# Shaping a minibinder for a bacterial acetyltransferase

A protein surface that mixes oily, polar and charged groups poses a chemical problem: a binder must cover the oily parts while replacing the hydrogen bonds that buried polar groups once made with water. Here that surface belongs to a histone acetyltransferase HPA2-related protein from Nitrincola lacisaponensis. All structures and binding effects below are computed rather than measured, so they may be mistaken.

Target sequence: MADGRMVNRITLCPMQPDDLPGVLGLQVAEAQLGYVAPIADILEQFPASAHRHLVKRDNRVIGFFMIDMEYSRVHPFAPRDDLGFRMFMIDQSVQGQGCGSAALKLLPAYLLSCYPDRKQVWLTVNCRNLAAYQCYLRNGFQDTGAQYLDGGFGPQHIMVMPFTSGGIDVR

Starting binder, 63 residues: LRIWFAFPEDQYEFLSFMVHRLHGPEAFAEWQRRMKELRARADGMTSEEIQERMNEIFEEVTA

Predicted complex (target, then binder):
């Protein structure tokens, strides 16, 4: 199997209604098949301001994330007009193949195309999850040096990624 | 066990939505009490252990 070549075919796209079966397949193990309908209902009822997006490889859904247009409502460290990057996951069966990093590398250009009137995207990552933190650092997110303490499972790094070229002129 | 999210915090938020929306305020209050207990013990646990325990509690509260 030529796995290394397939990472270069990662794309990002908005979720469409027809994508729901593929998204549900990302979270379902055989023992958990009974949860499919309730999960679909919850995904339908998330606020419309939390836009759903997909990670695809060769037109197959392999991951999911949300872009929260109202991130500052619950995360006061973020400016009102900035985006939140939430609910990011890559299907367990393809983890360890660089797909998450490939998706994150595409994210700035993708967000600029989807949200041309926005400048930055924010996330928090639990400090105990060193691997995810380092993955975000390597792939365009900046550590603000501040921590978010209200998540309930200990401190989280607050990270930000600018995605407009005009906002990063630091010469 | 399929892990939907990279973090206990995202899993907590998603499962909390499920409990609140599908099982009502009594189940949600019990879920919150059990999550408070889990958070009190989380310092000695890995992320995977926290997520596994969270799934167990979800099944118990929604049974």
């Amino acid at each position: 199997m030529a796995d290394g070549r397939m990472v270069n075919r990662i794309t990002l796209c908005p979720m469409q209604p027809d994508d729901l079966p593929g998204v549900l397949g990302l979270q379902v193990a055989e023992a958990q098949l009974g949860y499919v309908a309730p999960i679909a209902d919850i995904l339908e009822q998330f606020p419309a301001s939390a836009h759903r997006h997909l990670v695809k490889r060769d037109n197959r859904v392999i991951g999911f994330f949300m872009i929260d247009m109202e991130y500052s409502r619950v995360h006061p460290f973020a400016p009102r007009d900035d985006l939140g990057f939430r609910m990011f996951m890559i299907d367990q069966s393809v983890q360890g193949q660089g797909c998450g990093s490939a998706a994150l590398k595409l994210l700035p250009a993708y967000l600029l195309s989807c949200y041309p009137d926005r400048k930055q995207v924010w996330l928090t990552v639990n400090c105990r999850n060193l691997a995810a933190y380092q993955c975000y650092l390597r792939n365009g997110f900046q550590d603000t040096g501040a921590q978010y303490l209200d998540g309930g499972f200990g401190p989280q790094h607050i990270m930000v990624m600018p995605f407009t070229s005009g906002g990063i002129d630091v010469r | 066990l399929r892990i939907w999210f990279a973090f206990p915090e995202d899993q907590y938020e998603f499962l909390s939505f499920m409990v609140h929306r599908l099982h009502g305020p009594e189940a949600f209050a019990e879920w919150q009490r059990r999550m408070k207990e889990l958070r009190a013990r989380a310092d000695g646990m890995t992320s995977e252990e926290i997520q596994e325990r969270m799934n167990e509690i979800f099944e118990e509260v929604t049974a």

The starting design has no reliably modelled position on the target. Each round changes the binder and is compared with the parent sequence, the best design so far.

## Round 1

What happens with M45->I in a loop and F58->L in the third helix? Predicted binding stays about level, and the parent sequence is retained. Both positions remain hydrophobic, and neither design docks convincingly enough to assign contacts.

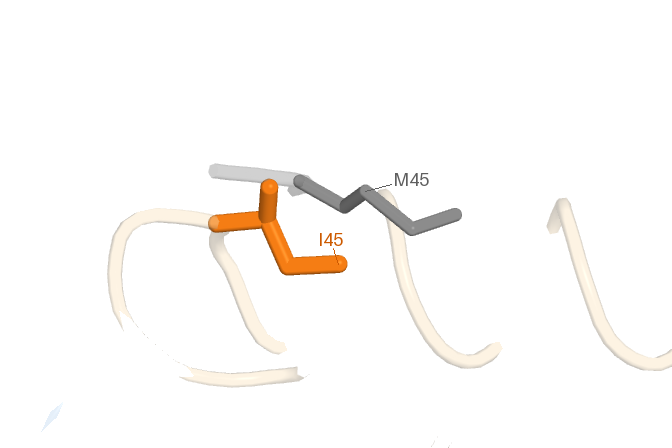
M45->I, with no target residue close enough to draw; close-ups show old side chains in gray, new ones in orange and target residues in blue. Only one of the repeated predictions is pictured each time, with dashes for its possible hydrogen bonds; a bond that most other predictions lack is treated as absent in the text.

## Round 2

How do R2->V in the strand and L38->W in the second helix fare? The pair is predicted to diminish binding and is dropped. One removes a charge and the other adds bulk, but with the placement still uncertain, contacts cannot explain the decline.

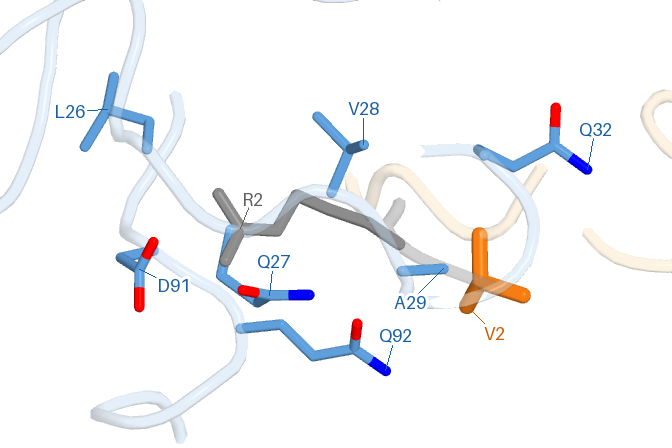
R2->V near target residues including L26, Q27, V28 and Q92.

## Round 3

What follows from the helix changes D10->Y, L38->Y, S47->Q and F58->T? Together they are predicted to diminish binding, so none is kept. The binder gains large polar side chains but still finds no dependable resting place, leaving the cause open.

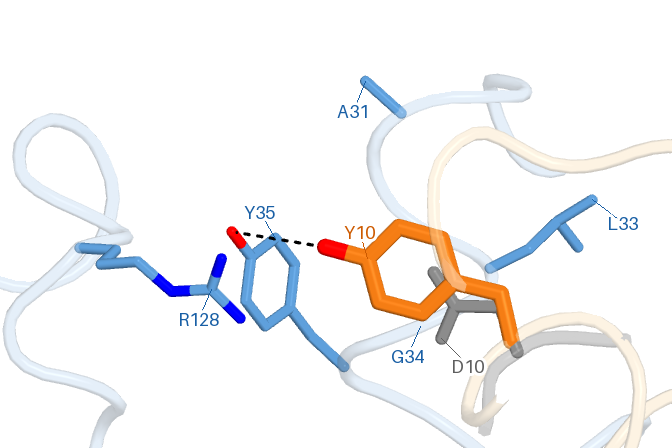
D10->Y near the target's L33, Y35 and R128, with the old binder overlaid on the new pose.

## Round 4

Where do L1->V, F14->Y, I50->V and F58->H lead? These too are expected to diminish binding and are set aside. Two aliphatic side chains shrink and two rings become more polar, but again there is no trustworthy interface to interpret.

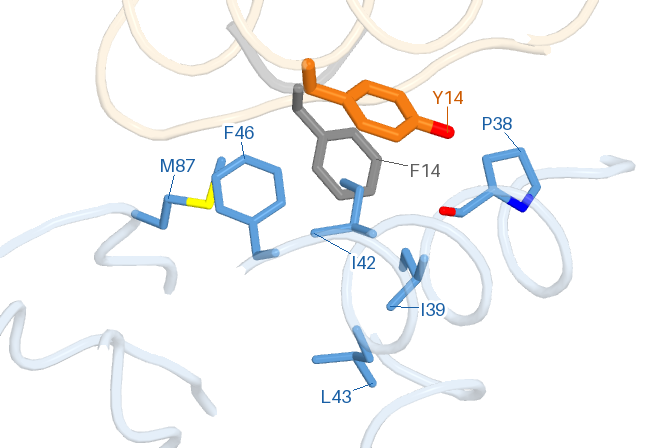
F14->Y near the target's P38, I39, I42, L43, F46 and M87.

## Round 5

What about F5->Y and F7->P, in the loop before the first helix? They are predicted to boost binding, giving a new parent sequence.

The binder now has a defined pose. Its Y5 pairs backbone to backbone with the target's F88, nestles against F88, I90, A132 and C135, and makes a backbone-involving hydrogen bond with Y136. Its P7 rests on the target's Q156. Proline restricts the backbone and may preshape the turn into the helix, while tyrosine keeps an aromatic ring for a largely oily pocket. Their separate shares are unknown.

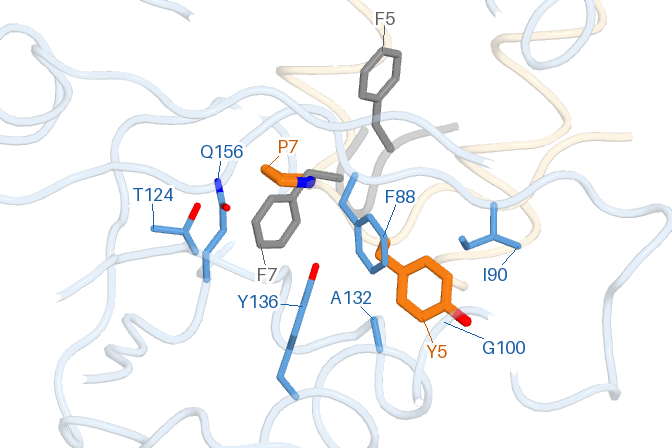
F5->Y and F7->P among target residues including F88, I90, Y136 and Q156, with the old binder overlaid on the new pose.

## Round 6

How does the design respond to A6->V in that loop and E9->Y in the first helix? The changes are predicted to diminish binding sharply and are discarded.

The binder's A6 lay against the target's M87 and shared backbone hydrogen bonding with F88. Its E9 touched G151 and F153, and hydrogen bonded to Q156 and the F153 backbone. Afterward, no reliable pose remains. Branched valine may crowd the backbone pairing, or tyrosine may be a poor substitute for the carboxylate.

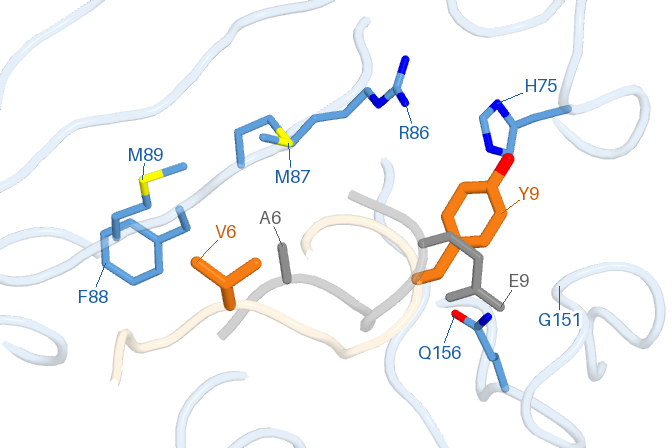
E9->Y and A6->V near target residues including M87, F88, G151 and Q156.

## Round 7

What do F17->I and H20->Q do in the first helix? This combination is predicted to boost binding and becomes the parent sequence.

The binder's I17 meets the same target residues as the ring it replaces: I42, Q45 and F46. Position 20 has no persistent contact before or after. Elsewhere, the binder's R21 reaches the target's Q45, while Y5 loses its bond to Y136. Isoleucine may fit this patch more comfortably, though the contacts hardly explain the gain.

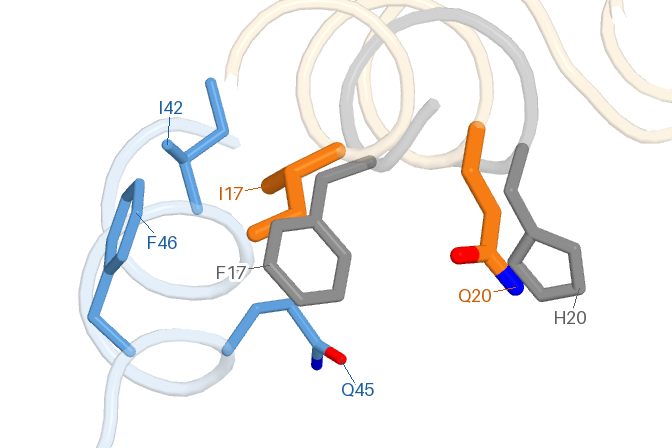
F17->I and H20->Q, with the target's I42, Q45 and F46.

## Round 8

What comes of E13->D and L22->F, in the same helix? The prediction is that they greatly diminish binding, and neither goes forward.

The binder's D13 keeps the salt bridge to the target's R86, but the shorter side chain no longer meets M87. Its F22 spreads from the target's I42 onto P38 and D41. Its Y5 regains the Y136 bond, while F58 leaves the target's V28. Perhaps glutamate's reach matters as well as its charge, or a ring sits poorly beside an acidic residue.

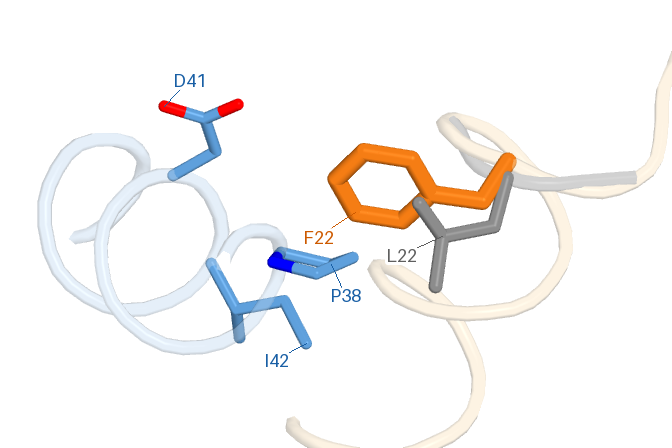
L22->F beside the target's P38, D41 and I42, with the old binder overlaid on the new pose.

## Round 9

How do P7->L and E9->R play out at the start of the first helix? They are predicted to diminish binding severely, so the parent sequence stands.

Both original residues met the target's Q156, P7 by contact and E9 by a hydrogen bond, with E9 also touching G151. The variant cannot be placed with confidence. Leucine frees the backbone and arginine replaces a hydrogen bond acceptor with a donor of opposite charge; either could unsettle this corner.

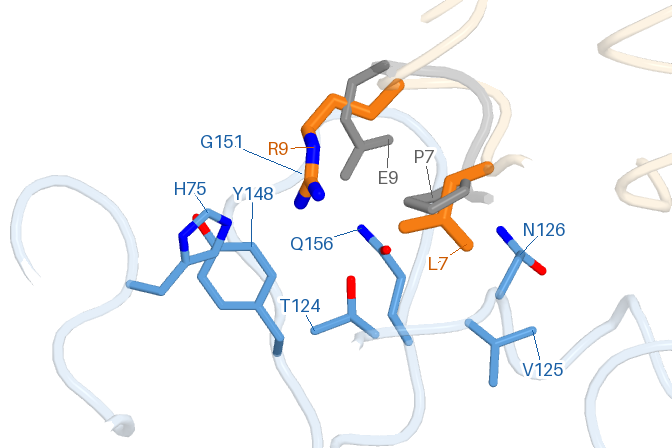
E9->R and P7->L near target residues including T124, N126, G151 and Q156.

## Round 10

What results from L1->A at the chain's tip and F14->I in the first helix? A large loss is predicted: the pair is expected to diminish binding heavily and is rejected.

The binder's L1 hydrogen bonded through its backbone to the target's Q92, whereas A1 holds no lasting contact. Its F14 touched the target's Q27, F46, F64 and M87; I14 keeps only M87. The pose moves, bringing the binder's Y12 against the target's F153 but breaking the backbone pairing of I3 with the target's I90. The smaller side chains may leave the binder poorly anchored.

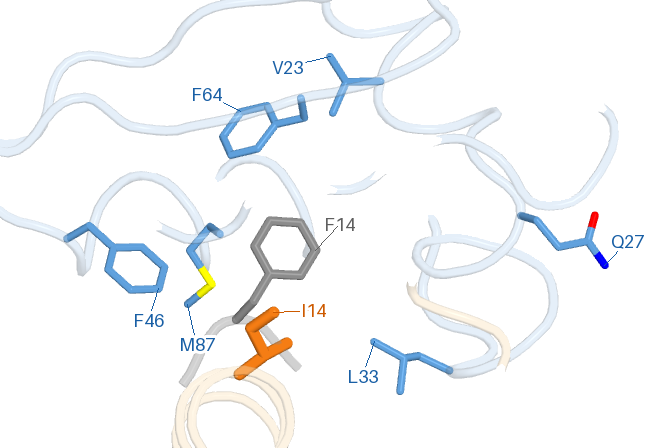
F14->I among target residues including Q27, F46, F64 and M87.

## Round 11

What is the effect of Y5->F, P8->I, E9->D and I17->L, spanning the loop and first helix? The set is predicted to diminish binding and is not adopted.

In a shifted pose, the binder's F5 abandons the target's F88 pocket for Q92 and Q95. Its I8 adds the target's N126 and R128 to F153, D9 hydrogen bonds to N126 and Q156, and L17 keeps I42 and F46 but loses Q45. The new contacts apparently cannot offset the disrupted backbone pairing. Tyrosine's hydroxyl may help set the alignment, though that change is not tested alone.

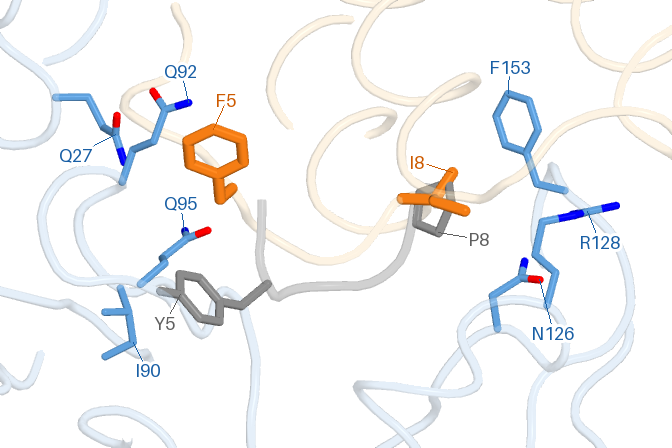
Y5->F and P8->I near target residues including Q92, Q95, R128 and F153, with the old binder overlaid on the new pose.

## Round 12

And A6->L with P7->I, side by side in the loop? These are predicted to diminish binding, leaving the parent sequence in place.

The binder's L6 meets the target's M89 instead of M87 and loses the backbone bond to F88. Its I7 only grazes the target's T124, V125, N126 and Q156. The binder shifts, and its L1 loses backbone pairing with the target's Q92. As in round 6, enlarging position 6 accompanies a disturbed pose, suggesting limited room there.

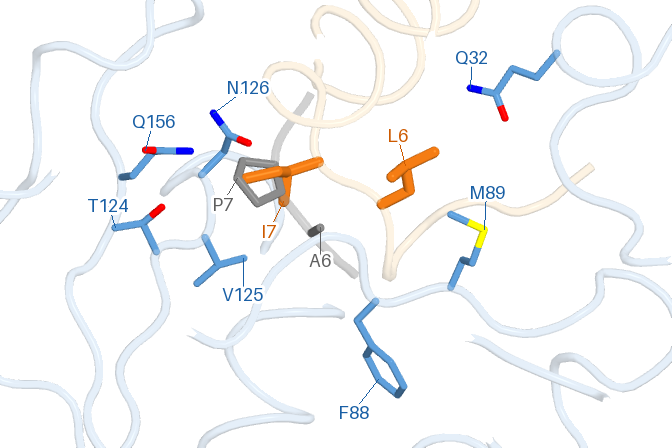
A6->L and P7->I near target residues including F88, M89, T124 and Q156.

## Round 13

What do I3->F in the strand and Y12->E in the first helix bring? They are predicted to boost binding, and both enter the parent sequence.

The binder's F3 preserves backbone pairing with the target's I90 and contact with Q95, while giving up Q92. Position 12, previously without a steady partner, now brushes the target's F153. The binder's Y5 recovers its Y136 bond, E9 bonds to the F153 backbone, and L22 reaches the target's Y35. The benefit may come from subtle reseating, since the changed residues themselves add little contact.

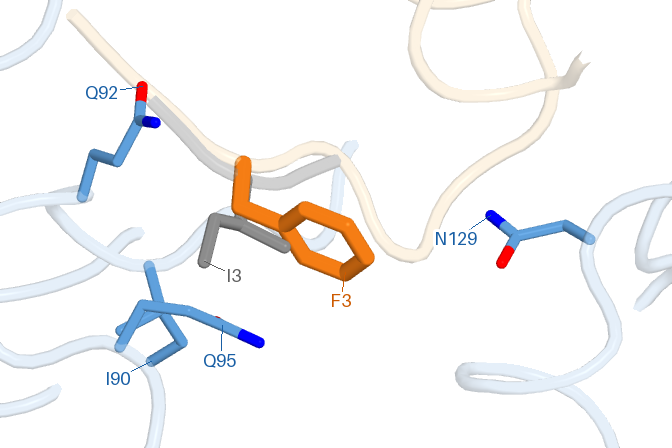
I3->F near the target's I90, Q92, Q95 and N129.

## Round 14

How do P7->T in the loop and I50->F in the third helix compare with their parent? They are predicted to diminish binding markedly and are left behind.

The binder's P7 sat against the target's T124 and Q156, which T7 merely skims. Its F50 retains the target's F153 but loses R128. The pose shifts, undoing backbone bonds to the target's Q92 and I90. Leucine, isoleucine and threonine at position 7 have each accompanied a lost or altered pose, which suggests a role for proline's rigidity, although each came with another change.

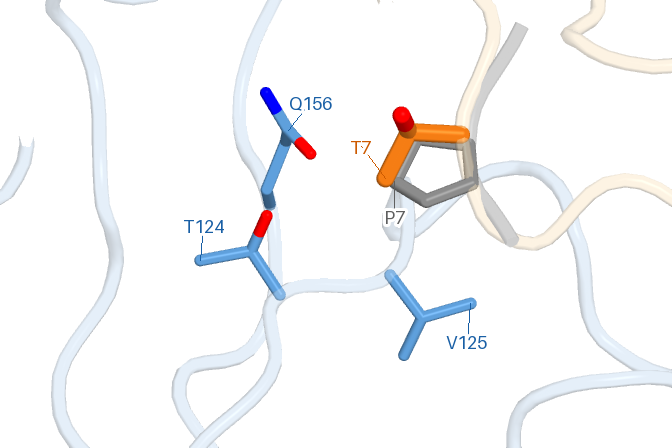
P7->T beside the target's T124, V125 and Q156.

## Round 15

What happens when R2->Y and F3->V in the strand join E13->Y and I50->D in the helices? The group is predicted to diminish binding and is not carried forward.

The binder's Y2 still touches the target's L26 and Q27 but loses hydrogen bonds to their backbones and contact with M89. Its V3 keeps the I90 pairing. Its Y13 forfeits the salt bridge to the target's R86, while D50 forms one with R128 and leaves F153. The binder's E9 also loses its hold on the target's G152 and F153. The new charge pair seemingly cannot repay these losses.

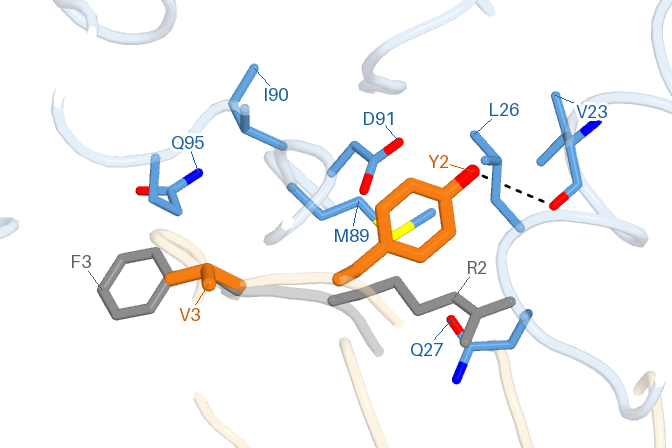
R2->Y and F3->V near target residues including L26, Q27, M89 and I90.

## Round 16

What about R2->F in the strand, D10->E and M18->A in the first helix, and D43->L in a loop? Together they are predicted to boost binding, and all are kept.

The binder's F2 stays on the target's M89 while releasing L26 and Q27, so arginine's hydrogen bonds appear dispensable. Its E10 retains the R86 salt bridge and M87 backbone bond, and now also lies against R86. Where M18 grazed the target's V28, A18 touches I42, as does the binder's F14; a smaller side chain may let the helix settle closer. The binder's L43 turns a glancing contact with the target's R128 into a backbone hydrogen bond. No single change can be credited.

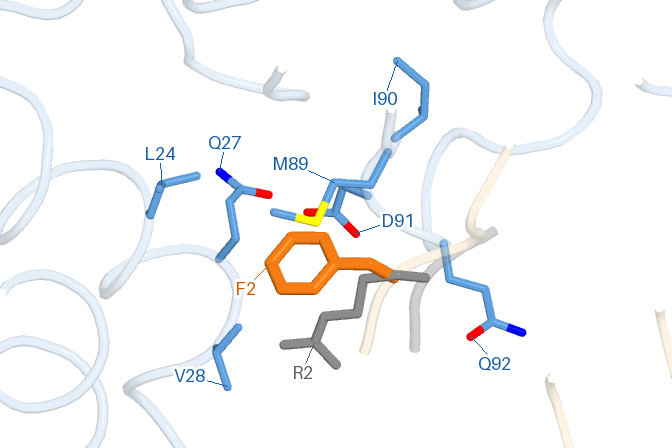
R2->F near target residues including Q27, V28, M89 and Q92.

## What this target wants

The best design comes from round 16 and carries the changes of rounds 5, 7, 13 and 16. It has a confidently modelled interface and is predicted to bind far better than the start.

Final binder: LFFWYAPPEEQEEFLSIAVQRLHGPEAFAEWQRRMKELRARALGMTSEEIQERMNEIFEEVTA

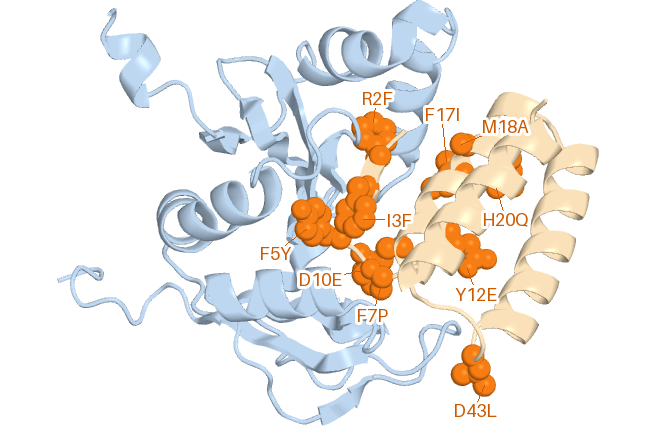
The whole final complex, with the target pale blue, the binder pale orange and side chains that differ from the start as orange spheres.

The predictions favor a binder whose opening residues pair their backbone with the target's F88, I90 and Q92. Along that stretch they favor aromatic F2, F3 and W4 against the target's M89 and Q95, Y5 against F88 and I90, a small A6, and a rigid P7 beside Q156.

In the first helix, they favor glutamates at binder positions 9, 10 and 13, the first hydrogen bonding to the target's Q156 and the others pairing with R86. Nonpolar F14, I17 and A18 cover the target's patch around I42 and F46. The binder's P8, L38, A42, I50 and M54 surround the target's F153, while the backbone at binder positions 42, 43 and 45 bonds to R128.

Since changes came in groups, the cautions are inferences. The predictions argue against enlarging the binder's A6, replacing Y5 or P7, swapping out E9 or E13, or shrinking F14. Above all, they disfavor new side-chain contacts gained at the cost of backbone pairing with the target's strand.